Q: The target is the bacterial acyl-CoA thioester hydrolase YbgC: MEIRVYYEDTDAGGVVYHSNYLKYFERGRTEYLRDRGFSVGEMARRGFVFPVVHLEIDYRAPALHDDLLRVETTVLEIKKSSLTFAHQVLRISDERLLVTGIVKLACVGPGMKPKRLPEEIIQVIKE

The starting nanobody, numbered sequentially along its chain, is: QVQLQESGGGLVQTGGSLRLSCKASGRLFRRYVFAWSRQAPGKQREFVASILFSGRSTYYSGSVKGRFTVSRDNAKETVYLQMNDLKPEDSAVYYCAAEDLLKAPLFGTDYKYWGRGTQVTVSS

A model of the two together, with the target as the first chain:
Amino acid sequence: MEIRVYYEDTDAGGVVYHSNYLKYFERGRTEYLRDRGFSVGEMARRGFVFPVVHLEIDYRAPALHDDLLRVETTVLEIKKSSLTFAHQVLRISDERLLVTGIVKLACVGPGMKPKRLPEEIIQVIKE
Amino acid sequence: QVQLQESGGGLVQTGGSLRLSCKASGRLFRRYVFAWSRQAPGKQREFVASILFSGRSTYYSGSVKGRFTVSRDNAKETVYLQMNDLKPEDSAVYYCAAEDLLKAPLFGTDYKYWGRGTQVTVSS
């Protein structure tokens, strides 16, 4: 998934502000699920919500204004009520690895109570 | 925690090709960056190639770029090194290595898990 860095993403020094990579990760896993037939909005209407519950991130080099980035996303682990993703942000021009992250999501229902992942998601993601 | 087993080494003539395999055993294969290194007699271990978790991003030493291709098959939990246009200076023991994606260098040999190696000998 490709992202262009706009001024709105950067600080005064022209680099992407560190928290904005979390937004790039979110876009990455949203499109990962969409590519496999799952809409986050549809899942929410079915009572499945996915808050982030753990994050590990390594900032290796900054992204700059007007860089074209590739966000690569894969599933590391599937449990009854959680999903863990890995993300890597690369600059396309030189293939430099800029940021890597691991994001754990809980699957919850009303009242933020744990809820089992739909079986159809588990089956498709394991593939 | 991760065990690595290389195979596919052997004797080959200059200009020939060889494909190495590295079978990884353990959990969370997709969490690892994999690399190939090599060590010739009397020399230090040197970086050859690395590959990120998606299989899309690959990195090469200058001496092998354009001749060698690293790949991975996440379903088979196997990493490959296709070596084309082999030269006598490519003769070495080739090692597979793995490191956590948060720690792994793209270049270099600072990896936690190593295989036993497989010998590649390129004759004139």
């Amino acid at each position: 998934m490709e992202i262009r860095v706009y001024y709105e993403d950067t600080d005064a020094g022209g680099v992407v502000y560190h928290s904005n990579y979390l937004k790039y990760f979110e876009r990455g896993r949203t499109e990962y699920l969409r590519d496999r037939g799952f809409s986050v909005g549809e899942m929410a209407r079915r009572g499945f919500v996915f808050p982030v519950v753990h994050l590990e991130i390594d900032y290796r080099a900054p992204a700059l204004h007007d860089d074209l980035l590739r966000v690569e996303t894969t599933v590391l682990e599937i449990k009854k009520s959680s999903l863990t993703f890995a993300h890597q942000v690369l600059r396309i021009s030189d293939e430099r690895l800029l940021v890597t992250g691991i994001v754990k999501l809980a699957c919850v229902g009303p009242g933020m109570k744990p809820k089992r992942l739909p079986e159809e998601i588990i089956q498709v993601i394991k593939e | 925690q991760v065990q690595l087993q290389e195979s596919g080494g052997g004797l080959v003539q200059t200009g020939g090709s060889l494909r190495l395999s590295c079978k990884a055993s353990g959990r969370l294969f997709r969490r690892y960056v994999f690399a190939w290194s090599r060590q010739a007699p009397g020399k230090q271990r040197e970086f050859v190639a690395s590959i990120l978790f998606s299989g899309r991003s690959t990195y090469y030493s200058g001496s092998v770029k354009g001749r060698f291709t690293v790949s991975r098959d996440n379903a088979k939990e196997t990493v490959y090194l296709q070596m084309n246009d082999l030269k006598p200076e490519d003769s070495a023991v080739y090692y597979c290595a793995a490191e956590d994606l948060l720690k792994a260098p793209l270049f270099g040999t600072d990896y936690k898990y190593w295989g036993r190696g497989t010998q590649v000998t390129v004759s004139s």

A: All structures and binding effects here are computational predictions, not measurements.

Q: Do the binder edits R31H, R56F, P105K and L106I together weaken or strengthen its grip?

A: They weaken the predicted grip greatly. Originally, R31 in CDR1 rests on target L76 and I102, and R56 in CDR2 on target R70 and E72. In CDR3, P105 grazes target R60 and L106 meets target L97. The variant has no reliable bound structure, so no single edit can be blamed.

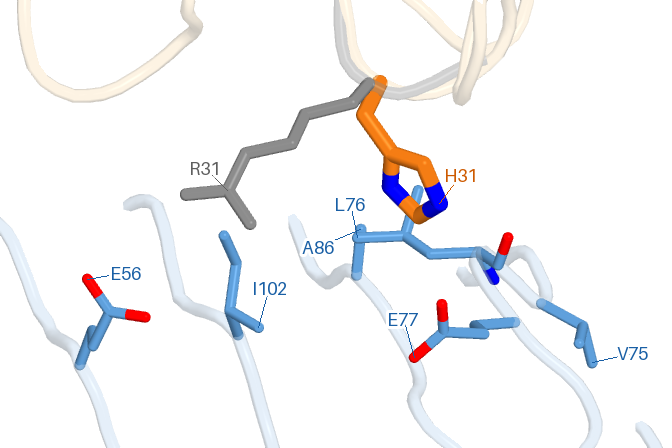
R31H, with the variant overlaid on the earlier pose, shows the old side chain in gray, the new in orange, and target residues including E56, L76 and I102 in blue. These views use one predicted model apiece and draw its polar contacts as dashes; the discussion ignores those that don't recur across predictions.

Q: Does L52A impair binding of the starting design?

A: Yes, predicted binding is severely impaired. L52 in CDR2 sits against Q88 on a target strand, and with alanine the binder cannot be placed with confidence. The leucine's bulk probably fills space at the interface or supports its own loop.

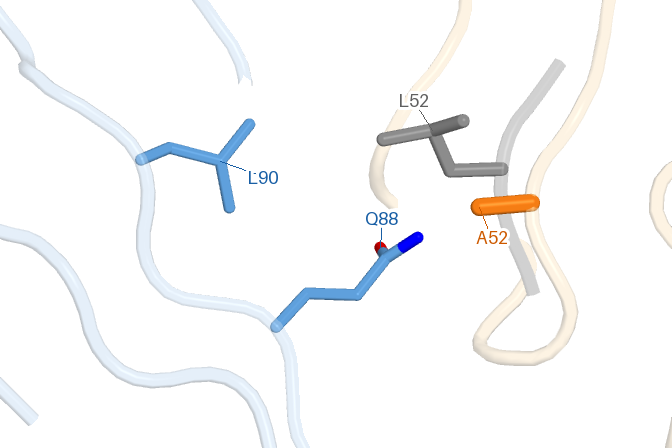
L52A is shown with target Q88 and L90.

Q: Is the L106V variant a stronger binder?

A: Yes, it is predicted to be stronger and becomes the current lead. The smaller valine keeps leucine's hydrophobic contact with target L97, while binder L101 loses contact with target T100. These contacts do not explain the gain.

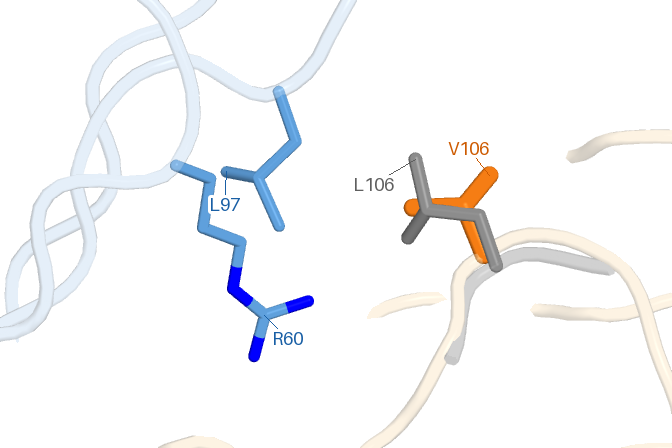
L106V is shown with target R60 and L97.

Q: Does adding R30L do anything to binding at all?

A: Yes, it strengthens modelled binding and is carried forward. In CDR1, arginine skims target V75, L76 and K126, whereas leucine skims target T74, V75 and L76. Neighbouring binder R31 gains a salt bridge to target E56. That bridge may account for the benefit, as may removing a positive charge near the target's lysine.

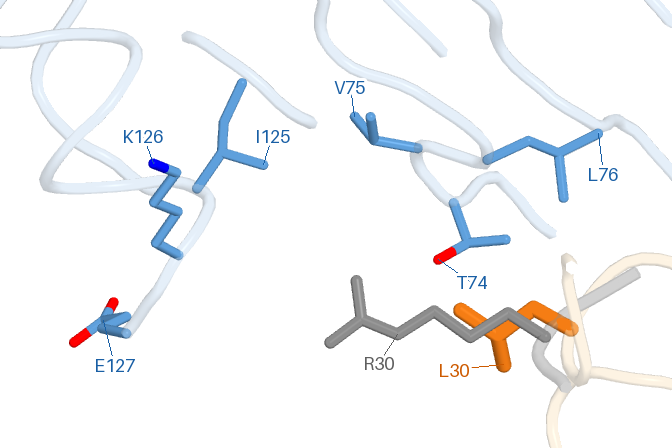
R30L is shown with target T74, V75, L76 and K126.

Q: Would you keep the L101F variant or drop it?

A: Drop it; predicted binding suffers. In the current lead, L101 in CDR3 lies against target T100 and I102, and its backbone hydrogen-bonds to target R60. Phenylalanine keeps all this and also reaches target A86 and G101, but binder R31 loses contact with target I102. The ring may crowd that arginine, so more contact need not mean a better fit.

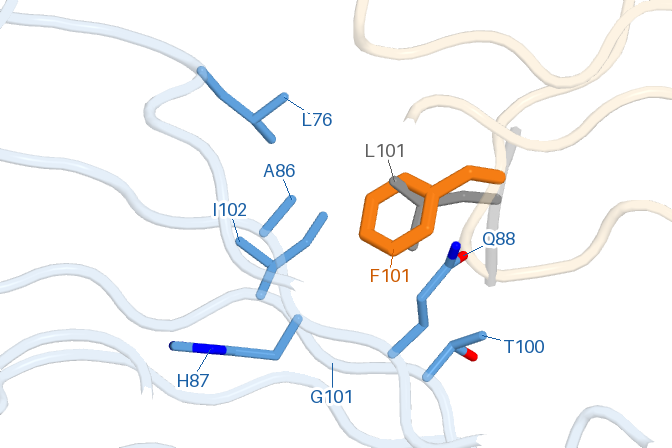
L101F is shown with target A86, T100, G101 and I102.

Q: Does combining L52H, F53Y, S57R and A104D loosen or tighten the grip?

A: It loosens the computed grip sharply, leaving no dependable pose. Before the edits, binder L52 touches target Q88 and L97, while binder F53 spreads across target E72 to T74 and A86 to Q88. Binder S57 hydrogen-bonds to target R70, and the backbone of binder A104 to target R60. Extra polarity in the packed patch could hurt, as could an arginine facing target R70, but the effects cannot be separated.

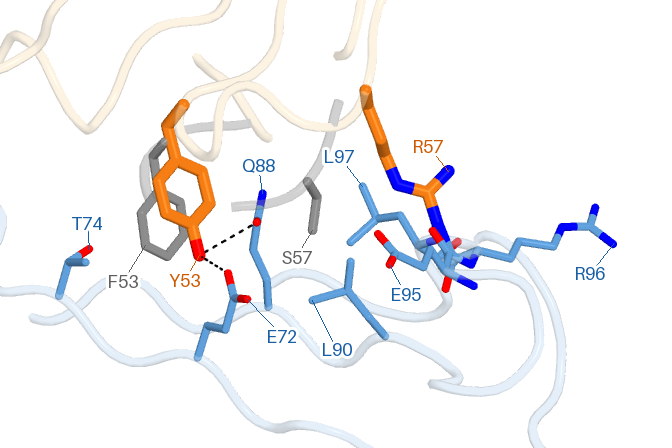
F53Y and S57R are shown with target E72, T74, Q88 and L90.

Q: Do L30I, R31N, F53W and L101V together impair binding?

A: Yes, heavily in the prediction, and no convincing complex emerges. Binder L30 makes only light contact, but R31, F53 and L101 all press on the target's strands. Asparagine cannot reproduce the salt bridge to target E56, tryptophan may be too large, and valine may fall short of target I102. Any of these could contribute.

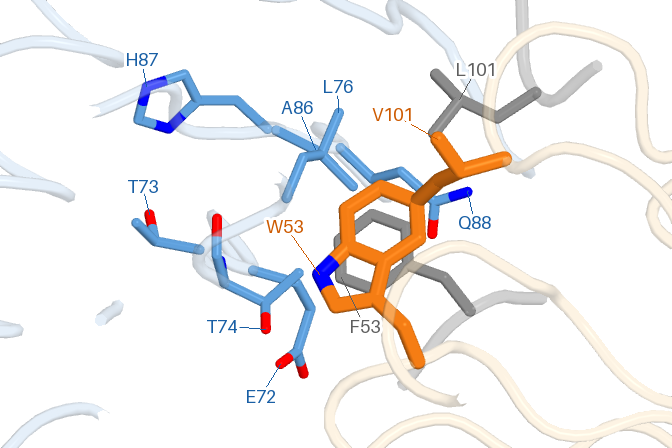
F53W and L101V are shown with target T74, L76, A86 and Q88.

Q: Is the K103R variant a stronger binder?

A: No, it is expected to bind about as well, so the current lead stands. Lysine and arginine at this CDR3 position both just brush target R60, which fits the lack of effect from a swap that preserves charge.

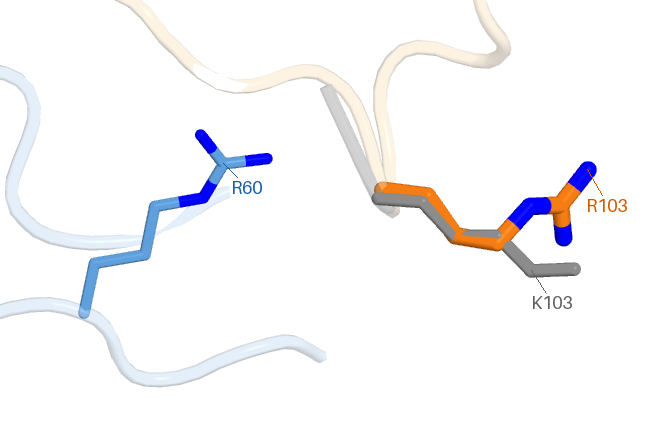
K103R is shown with target R60.

Q: Does S57P do anything to binding?

A: Yes, it weakens predicted binding. Proline trades serine's hydrogen bond to target R70 for contact with target L90. Binder S54 and the backbone of binder R56 gain hydrogen bonds to target Q88, while binder F53 loses touch with target E72. Proline may reshape CDR2, and the new bonds apparently do not repay the losses.

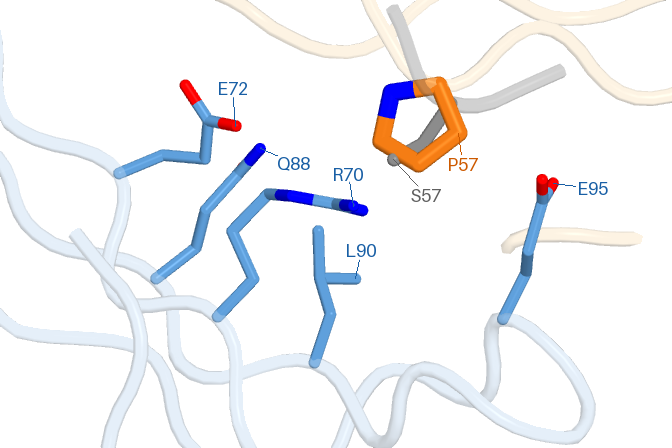
S57P is shown with target R70, E72, Q88 and L90.

Q: Would you keep or drop a variant with L28N, S57T, T58A and K103R?

A: Keep it; computed binding improves, making it the current lead. Threonine retains the hydrogen bond to target R70 and adds contact with target L90, though binder F53 loses target H87. Before and after, binder position 28 only grazes target L76, position 103 grazes target R60, and position 58 has no lasting target contact. Threonine's pairing of a hydroxyl with a methyl is a plausible cause, but no variant isolates it.

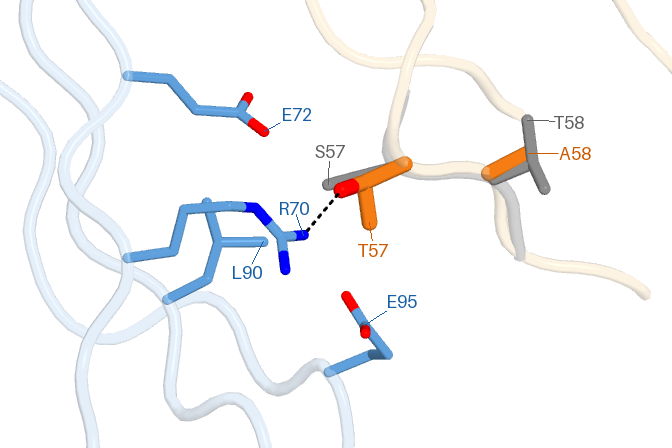
S57T and T58A are shown with target R70, E72, L90 and E95.

Q: Do R31N, V33I, F53W and V106F together weaken or strengthen the grip?

A: They weaken the modelled grip drastically, and the binder's placement becomes uncertain. R31N removes the charge that pairs with target E56. The other edits enlarge binder V33, which skims target Q88, binder F53 on the target's strands, and binder V106 on target L97. Lost charge pairing and crowding are both possible causes.

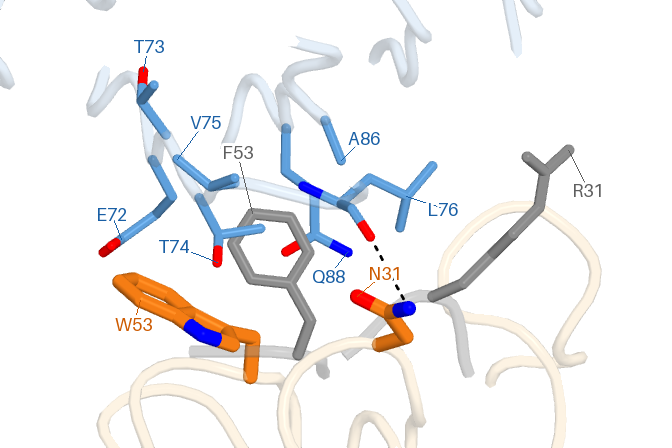
F53W and R31N are shown with target T74, L76, A86 and Q88.

Q: Does P105K alone impair binding?

A: No; predicted binding is left intact, and the current lead is unchanged. Lysine, like proline, makes only glancing contact with target R60. This suggests P105K was not the main problem in the first variant, although the background differs.

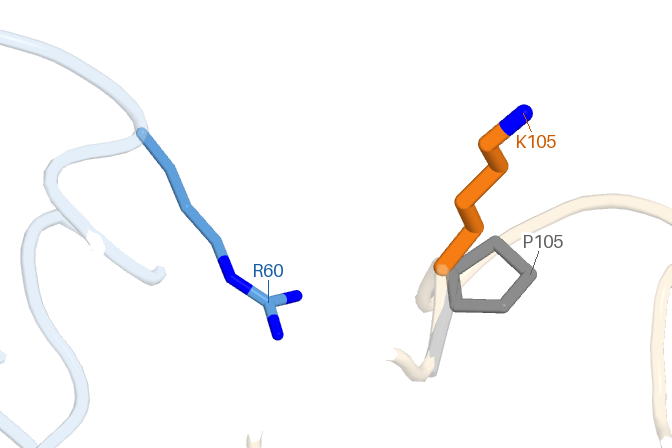
P105K is shown with target R60.

Q: Is the V106L variant a stronger binder?

A: No, it is predicted to bind about as well, so valine stays. Both residues meet target L97. With leucine, binder L52 loses target Q88, and binder L102 loses target G101 and its backbone hydrogen bond to target R60, at no evident cost. Valine's earlier advantage seems to depend on the surrounding sequence.

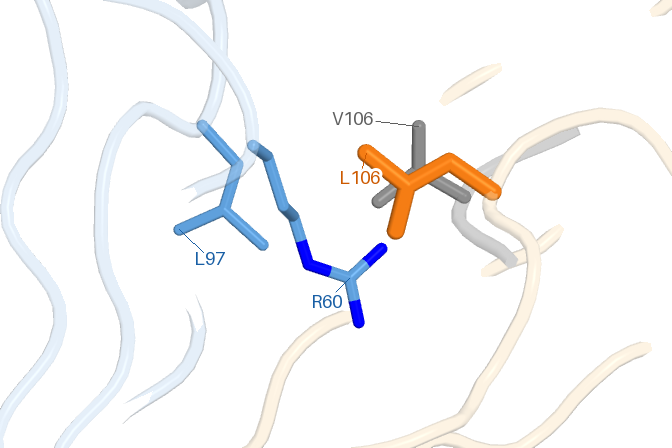
V106L is shown with target R60 and L97.

Q: Does combining L52V, S54R, T57K and L101M do anything to binding?

A: Yes, expected binding falls steeply, with no trustworthy pose. The edits replace the small hydroxyl side chains bonded to target E72 and R70 with long, positive ones. They also alter the leucines resting on target Q88, L97 and I102. Either kind of change could spoil the fit.

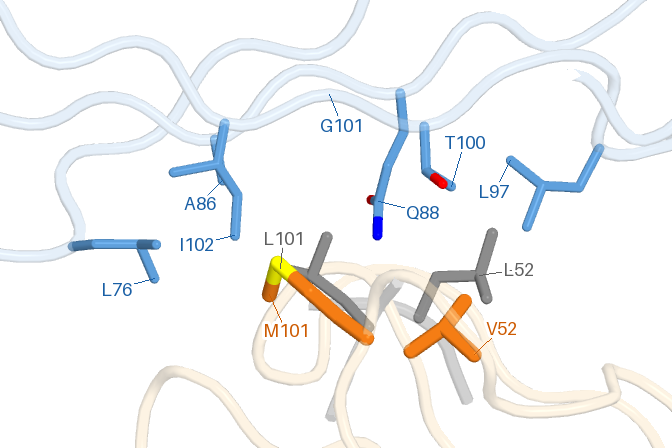
L101M and L52V are shown with target Q88, L97, T100 and I102.

Q: Would you keep the L101P variant or drop it?

A: Drop it; predicted binding suffers badly. The backbone hydrogen bond to target R60 survives, but leucine's contact with target I102 disappears. Binder R31 also loses its salt bridge to target E56, and binder L102 its contact with target G101. Proline probably both removes useful hydrophobic surface and distorts CDR3.

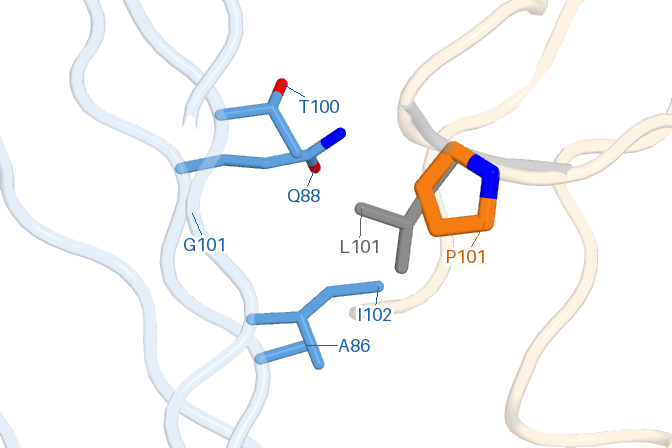
L101P is shown with target T100, G101 and I102.

Q: Which design comes out best overall?

A: The one carrying L28N, R30L, S57T, T58A, K103R and L106V. It is predicted to bind far better than the start, with a confidently modelled interface. Its sequence is: QVQLQESGGGLVQTGGSLRLSCKASGRNFLRYVFAWSRQAPGKQREFVASILFSGRTAYYSGSVKGRFTVSRDNAKETVYLQMNDLKPEDSAVYYCAAEDLLRAPVFGTDYKYWGRGTQVTVSS

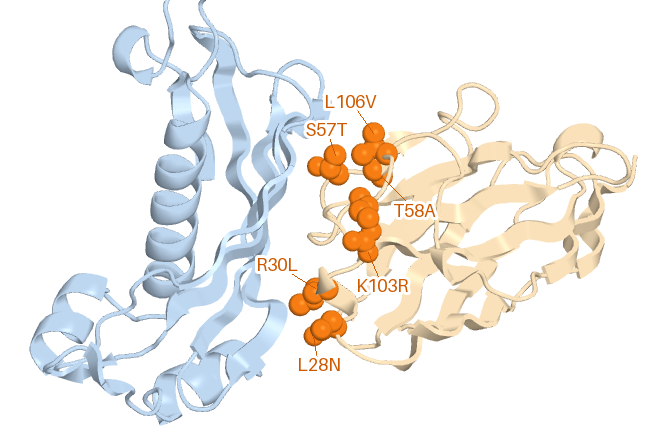
The final complex shows the target in pale blue and the binder in pale orange, with side chains that differ from the start as orange spheres.

Q: What does this target want from a binder?

A: The predictions favor well-sized hydrophobic side chains laid across its strands. In CDR2, that means L52 on target Q88 and L97, and F53 over the patch around target T74 and A86. In CDR3, it means L101 and L102 around target I102, and valine or leucine at 106 against target L97.

They also favor polar partners around that packing. Binder R27 and R31 form salt bridges with target E77 and E56, respectively. Binder S54, T57 and Y59 hydrogen-bond to target E72, R70 and the E95 backbone, while the CDR3 backbone engages target R60. Lightly touching binder positions offer more freedom: leucine is preferred to arginine at 30, and the swaps at 103 and 105 are tolerated.

The predictions argue against alanine at binder position 52, proline at 57 or 101, and phenylalanine at 101. Enlarging binder F53 or replacing R31 also looks risky, though that evidence comes only from combined edits.